The nanobody covered a surface made of a short strand, nearby loops and neighbouring helices on a glutaredoxin from the Asgard group. This patch combined hydrophobic side chains and exposed backbone with a charged rim. All structures and changes in binding described here were computed, and none was measured.

Target sequence: MHEDIVNFLEENGKASGHTIKVYALSTCGFCKRALQFLRDNTITFKFVYVDLLHPEIKDKVKNDLVKKYRERLAFPFIVLDEDKENQRVIVGFLQDEFEEILKKV

Starting nanobody: QVQLQESGGGLVQPGGSLRLSCAASGSTSDIFGTGWYRQPPGKQREWVATIYSGGSTNYADSVKGRFAISRDNAKNTVYLQMNDLKPEDTAVYYCNAMLADDVSWGQGTQVTVSS

Folding the sequences together gives this model.
């Protein structure tokens, strides 16, 4: 979702068995910790800083996330295995939950 | 600005059930997620389950199929229904509430599963 209007930054690492898409804010402490965890474990993921998008694109992204996932928008908003049977949403960051869901890759 | 109180712990035999409650007070409209964690004797705290404000849930593999997390918005209370309890489920159970810049924790409730 949104690859046609958003340049996601991709960070390549180990295959985790999951596709990982992170919607973040550039000034958000939870977002920094989530991205740092993925980097420290060399996990492949893509991300975007939603607060740095052009205002019209930012509003569309925010609205589309709420519509598709039916969650209150809070950051980081993390989508695992988008459009697959095992699709999961993780909102916010607590390391224990994140590690368990990613099967400690 | 958010206070959490767990309740519902106790002593139960293997195969039994308990329902834990996490009652929230204060600025509860700011909560976007509530989680259950447990600390078994002599071990590190481990994540159990999370429910987000829109109703999405995640479970640790060790409890999937046996535990169910749910929320009653009218009561500002999150529940953990624990079925088919095993001795390894013995722990202090904590809830937390996620806010944009902070995490609030409860003080914990003891669950003991023993013959």
């Amino acid at each position: 979702m949104h690859e046609d209007i958003v340049n996601f930054l991709e960070e390549n690492g180990k295959a985790s068995g999951h596709t990982i898409k992170v919607y973040a804010l550039s000034t958000c402490g939870f977002c920094k910790r989530a991205l740092q965890f993925l980097r420290d474990n060399t996990i492949t993921f893509k991300f975007v800083y939603v607060d740095l998008l052009h205002p019209e694109i930012k509003d569309k992204v925010k609205n589309d996330l709420v519509k598709k996932y039916r969650e209150r928008l809070a950051f980081p908003f993390i989508v695992l295995d988008e459009d697959k049977e095992n699709q999961r949403v993780i909102v916010g960051f607590l390391q224990d939950e994140f590690e368990e869901i990613l099967k400690k890759v | 600005q958010v206070q959490l109180q767990e309740s519902g712990g106790g002593l139960v035999q293997p195969g039994g059930s308990l329902r834990l409650s996490c009652a929230a007070s204060g600025s509860t409209s700011d909560i976007f997620g509530t989680g259950w964690y447990r600390q078994p004797p002599g071990k590190q705290r481990e994540w159990v389950a999370t429910i987000y404000s829109g109703g999405s849930t995640n479970y640790a593999d060790s409890v999937k199929g046996r535990f169910a997390i749910s929320r009653d918005n009218a009561k500002n209370t999150v529940y953990l229904q624990m079925n088919d309890l095993k001795p390894e489920d013995t722990a202090v159970y904590y809830c937390n509430a996620m806010l944009a810049d902070d995490v609030s924790w409860g003080q914990g409730t003891q669950v003991t599963v023993s013959s």

Residues are numbered sequentially along each chain, without an antibody numbering scheme. All replacements were in the nanobody. Each variant was built from, and compared with, the current lead, initially the starting design.

## Variant 1

p.Phe32Tyr ranked far lower than the current lead. In CDR1, Phe32 had rested against target Ala74, Val91 and Gly92, a small patch suited to a nonpolar ring. The variant could not be placed reliably on the target, and the original contacts did not reveal why an added hydroxyl mattered so much.

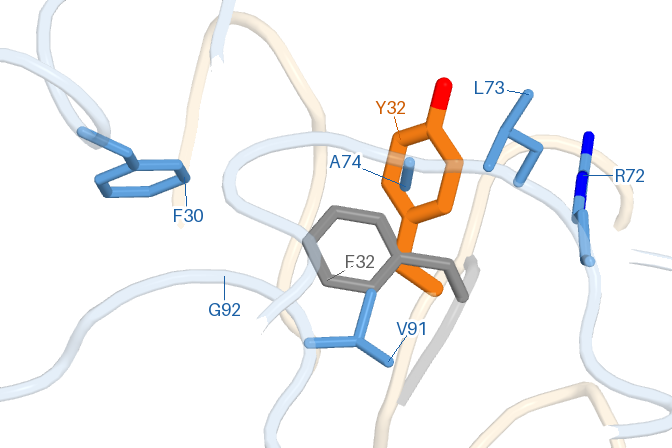
p.Phe32Tyr overlaid on the earlier pose near target Ala74, Val91 and Gly92, with the old side chain gray, the new one orange and target residues blue. Throughout, dashed lines are the polar contacts of just the one model drawn; only those that persist from model to model count as bonds in the text.

## Variant 2

p.Ser29Asn + p.Gly54Asn + p.Asp102Pro was predicted to diminish binding greatly. The backbones of Ser29 (CDR1) and Gly54 (CDR2) had hydrogen-bonded to target Arg72 and Glu71, respectively, while Asp102 (CDR3) only grazed target Phe30. No dependable pose emerged. Removing glycine or adding proline can restrict a loop, but the replacements could not be judged separately.

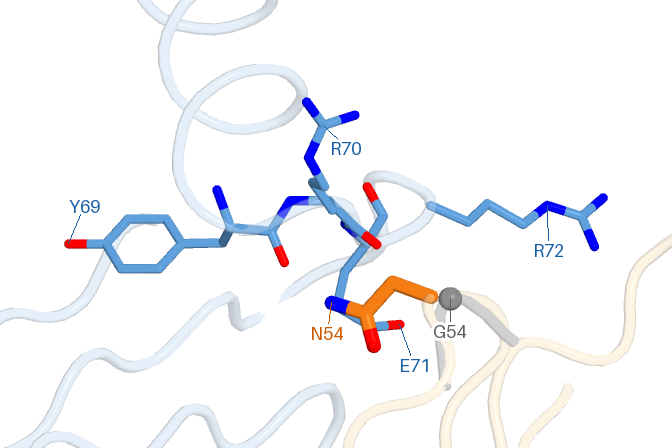
p.Gly54Asn superposed on the earlier pose, beside target Tyr69 to Arg72.

## Variant 3

p.Ser29Glu + p.Ser53Thr + p.Val103Leu ranked much lower. Besides the Ser29 backbone bond, these positions had offered only marginal contacts: Ser53 (CDR2) with target Glu71 and Arg72, and Val103 (CDR3) with target Phe30 and Leu94. All three side chains grew, but with the binding mode uncertain, the cause remained unclear.

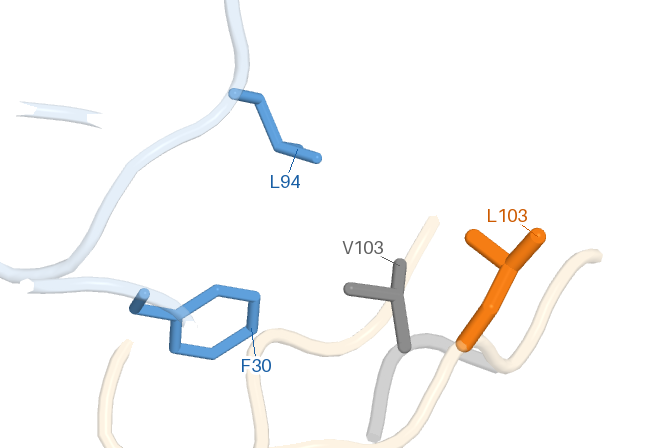
p.Val103Leu overlaid on the earlier pose, near target Phe30 and Leu94.

## Variant 4

With p.Ser53Tyr, predicted binding diminished sharply. Ser53 had lain at the edge of target Glu71 and Arg72, and the tyrosine variant had no trustworthy pose. A bulky ring may have disturbed the adjoining CDR2 turn, whose backbone held target Glu71.

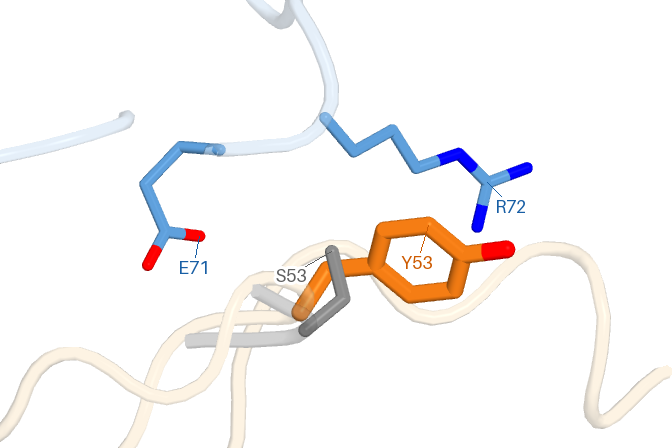
p.Ser53Tyr placed on the earlier pose, beside target Glu71 and Arg72.

## Variant 5

p.Phe32Leu + p.Ser53His + p.Thr57Ser also ranked far lower, and its placement was unresolved. It removed the ring lying against target Ala74, Val91 and Gly92, enlarged position 53, and trimmed Thr57 (CDR2), whose backbone had bonded to target Arg88. Poorer packing or a crowded turn could have contributed.

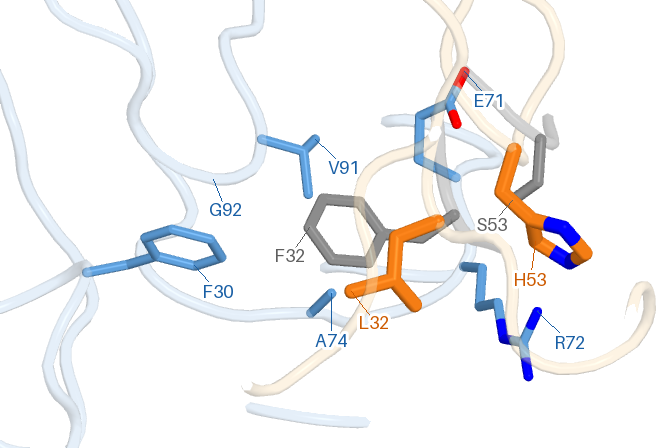
p.Phe32Leu + p.Ser53His overlaid on the earlier pose, with target Glu71, Arg72, Ala74, Val91 and Gly92.

## Variant 6

For p.Asp30Tyr + p.Tyr52Val + p.Met98Leu, the ranking was much lower. Tyr52 (CDR2) had covered target Ile90 and Val91 and hydrogen-bonded to the Val91 backbone and Glu97. Met98 (CDR3) had leaned on target Leu94, while Asp30 (CDR1) brushed target Arg72. No reliable complex was obtained. Valine's short reach at position 52 was a plausible cause, though not tested alone.

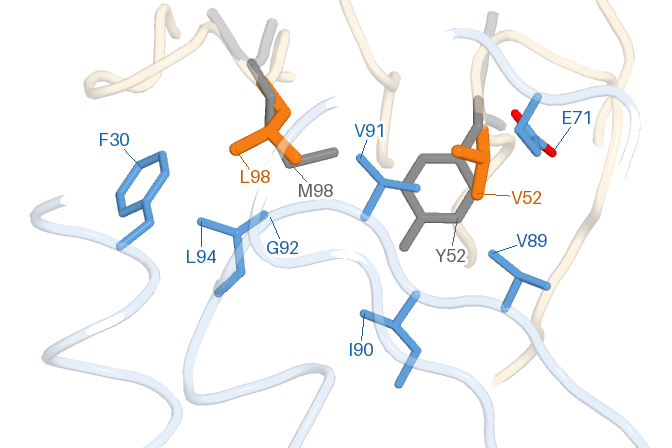
p.Tyr52Val + p.Met98Leu facing target Val89 to Gly92 and Leu94.

## Variant 7

p.Tyr52Arg was predicted to diminish binding. Arginine kept the hydrogen bond to the target Val91 backbone and formed a salt bridge with target Glu97, but lay against target Glu71 instead of Ile90 and Val91.

Elsewhere, Gly55 and Ser56 lost their backbone bonds to target Glu71, and framework Trp47 lost contact with target Ile101. Asn58 gained packing against target Arg88, and Tyr59 and Asp61 gained polar contacts with target Lys104. These gains apparently did not repay the loss of ring packing and the loosened turn.

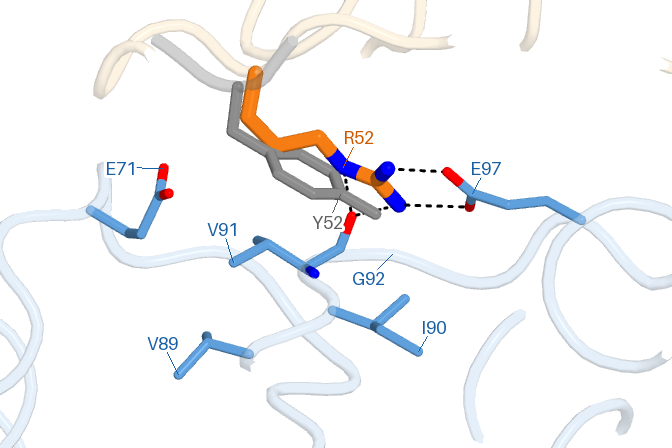
p.Tyr52Arg among target Glu71, Ile90, Val91 and Glu97.

## Variant 8

p.Gly55Asn ranked far below the current lead and could not be positioned with confidence. The Gly55 backbone, in the CDR2 turn, had hydrogen-bonded to target Glu71. Glycine readily adopts angles that strain most other residues, and this turn may have depended on that freedom.

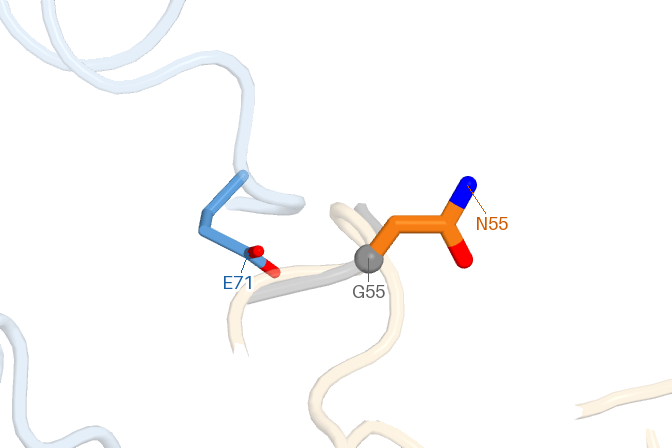
p.Gly55Asn superposed on the earlier pose, next to target Glu71.

## Variant 9

p.Ser56Ala was predicted to diminish binding severely, leaving the pose in doubt. Ser56 (CDR2) had touched target Glu71 and hydrogen-bonded to it through both backbone and side chain. Alanine probably fell short because it offered neither a polar group nor extra surface to compensate.

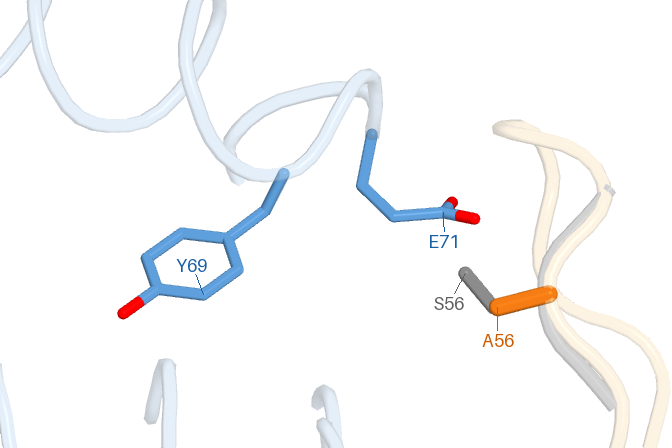
p.Ser56Ala overlaid on the earlier pose, near target Tyr69 and Glu71.

## Variant 10

p.Ser29Glu + p.Asp30Trp + p.Thr57Asp ranked much lower. Ser29 and Thr57 had bonded through their backbones to target Arg72 and Arg88, respectively, and Asp30 had scarcely reached the former. Acids near arginines might seem complementary, but no credible pose resulted, and the earlier contacts did not explain why.

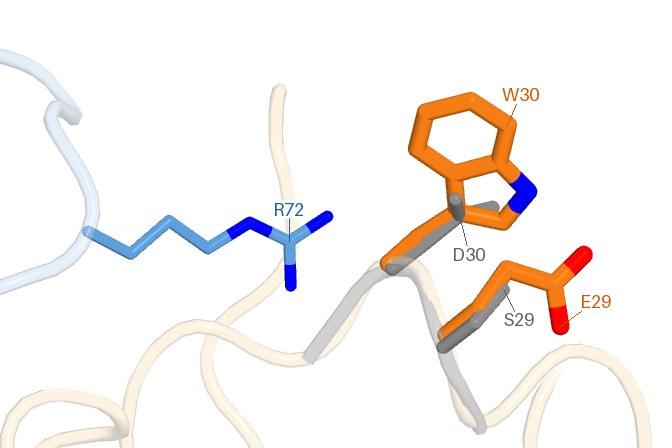
p.Asp30Trp + p.Ser29Glu placed on the earlier pose, beside target Arg72.

## Variant 11

Predicted binding diminished greatly with p.Ile31Asp + p.Asn58Phe + p.Asn96Tyr. Asn58 (CDR2) had hydrogen-bonded to target Arg88 and the Val89 backbone while touching Ile101. Ile31 (CDR1) had made a backbone bond to target Arg72, and Asn96 (CDR3) had skimmed target Leu94. Phenylalanine cannot reproduce the amide's bonds, which may partly account for the uncertain pose.

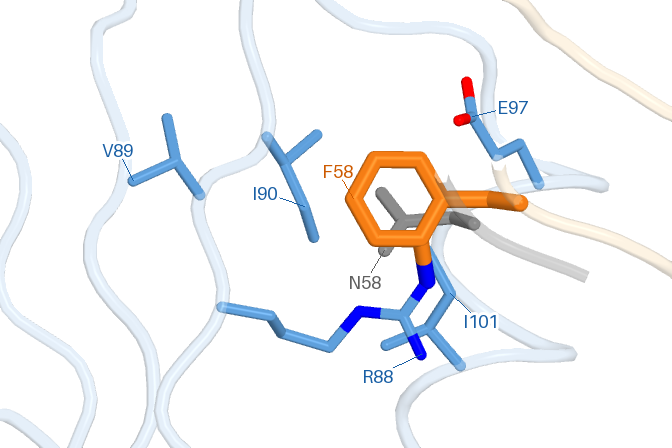
p.Asn58Phe near target Arg88, Val89 and Ile101.

## Variant 12

p.Val103Phe ranked far lower, with no well-defined binding mode. Val103 had made only slight contact with target Phe30 and Leu94. Although these hydrophobic neighbours might appear to welcome a ring, the added bulk may have crowded them or reshaped CDR3.

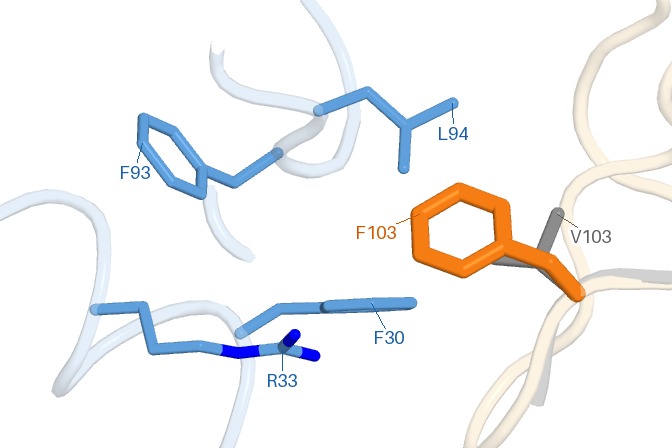
p.Val103Phe overlaid on the earlier pose, with target Phe30, Arg33, Phe93 and Leu94.

## Variant 13

p.Gly54Asp was predicted to diminish binding sharply and gave no dependable pose. It put an acid where the glycine backbone had bonded to target Glu71. Repulsion was possible, but neutral asparagine here had also appeared in a much lower-ranked variant, so losing glycine may itself have mattered.

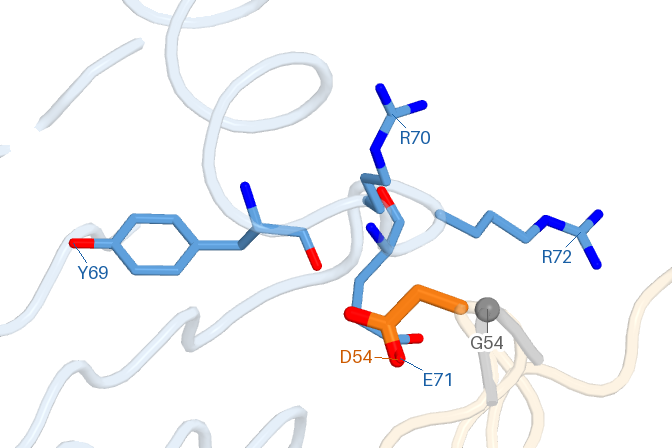
p.Gly54Asp superposed on the earlier pose, beside target Tyr69 to Arg72.

## Variant 14

p.Phe32Tyr + p.Ser56Arg + p.Met98Arg ranked higher and became the current lead, carrying all three replacements forward. Tyr32 retained the phenylalanine's contacts and added target Arg72. Arg56 gave up serine's side-chain bond to target Glu71 but kept the backbone bond, stretched along target Tyr69, Glu71 and Val89, and hydrogen-bonded to the Tyr69 backbone. Arg98 still lay against target Leu94, while adding a hydrogen bond to the Val91 backbone and a salt bridge with Glu97. Thr50 (CDR2) no longer packed against target Glu97.

Arginine's long hydrocarbon stem and charged tip plausibly suited sites where nonpolar surface bordered oxygen atoms. Since p.Phe32Tyr alone had ranked far lower, its effect evidently depended on context, and neither arginine could be credited individually.

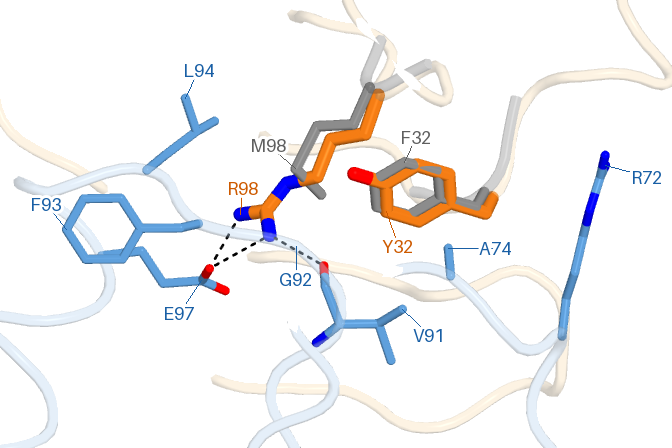
p.Phe32Tyr + p.Met98Arg with target Arg72, Ala74, Val91, Gly92, Leu94 and Glu97.

## Variant 15

p.Tyr52Arg + p.Arg56Ser + p.Asp102Gly ranked far below the current lead, without a reliable pose. It removed the ring contacting target Glu71, Ile90 and Val91, the arginine reaching target Tyr69 and Val89, and an aspartate marginally touching target Phe30. The result agreed with the earlier penalty for Arg52, although the other replacements may have contributed.

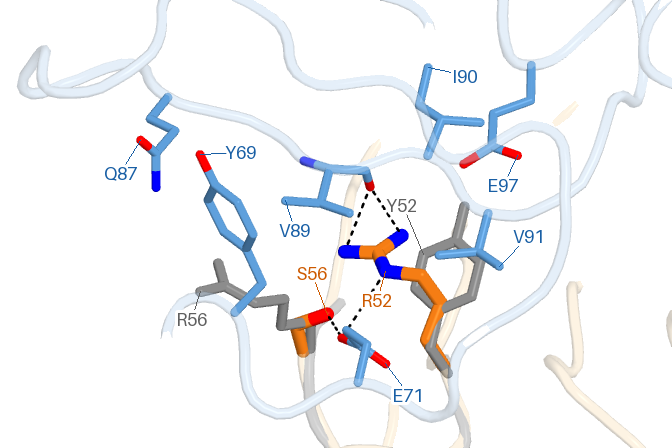
p.Tyr52Arg + p.Arg56Ser overlaid on the earlier pose, near target Tyr69, Glu71, Val89 to Val91 and Glu97.

## Variant 16

p.Tyr52Phe was predicted to boost binding and became the current lead. The ring stayed against target Glu71, Ile90 and Val91, while the hydrogen bonds to the Val91 backbone and Glu97 disappeared. Val103 also lost its packing against target Leu94. Arg98 already engaged both of the hydroxyl's partners, which may have made that group dispensable. Phenylalanine was tested only in this background.

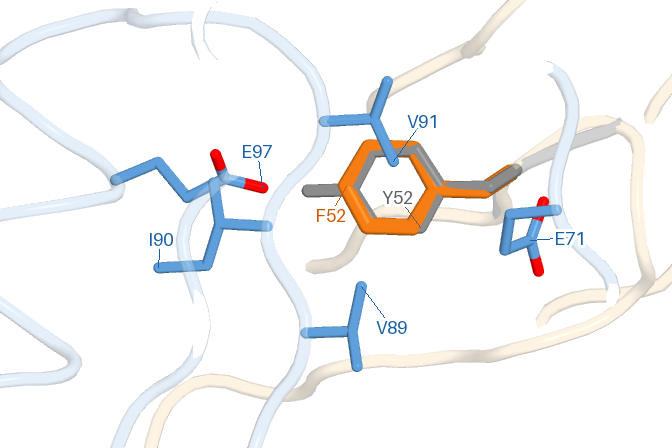
p.Tyr52Phe beside target Glu71, Ile90, Val91 and Glu97.

## Final design and target preferences

The best design was variant 16, p.Phe32Tyr + p.Tyr52Phe + p.Ser56Arg + p.Met98Arg. It ranked far higher than the starting nanobody, and its interface was predicted with confidence.

Final nanobody: QVQLQESGGGLVQPGGSLRLSCAASGSTSDIYGTGWYRQPPGKQREWVATIFSGGRTNYADSVKGRFAISRDNAKNTVYLQMNDLKPEDTAVYYCNARLADDVSWGQGTQVTVSS

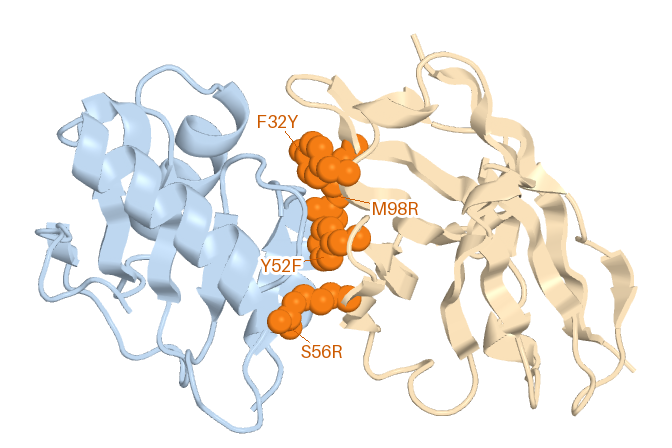
The final complex, with the target pale blue, the nanobody pale orange and side chains differing from the start shown as orange spheres.

The predictions favored aromatic rings at nanobody position 52, over target Ile90 and Val91, and at position 32, over target Ala74, Val91 and Gly92. Phe52 and Tyr32 succeeded only as tested alongside Arg56 and Arg98, whose long basic side chains reached the target Tyr69 backbone and target Val91 and Glu97, respectively.

They also favored retaining the small Ser53, Gly54 and Gly55, whose backbones held target Glu71, and the Asn58 amide at the target Val89 backbone. Ser29 bonded to target Arg72 and Thr50 to target Glu97. In the framework, Trp47 covered target Asp96, Glu97, Glu100 and Ile101, while Arg45 and Asp61 formed salt bridges with target Asp96 and Lys104. Positions 45, 47, 50 and 61 were never varied.

The results argued against replacing the turn glycines, putting bulky rings at positions 53 or 103, shortening position 56 to alanine, or trading the ring at position 52 for a charge. Overall, the predictions favored aromatic packing at the centre, a compact turn around target Glu71, and long polar side chains reaching the surrounding oxygen atoms.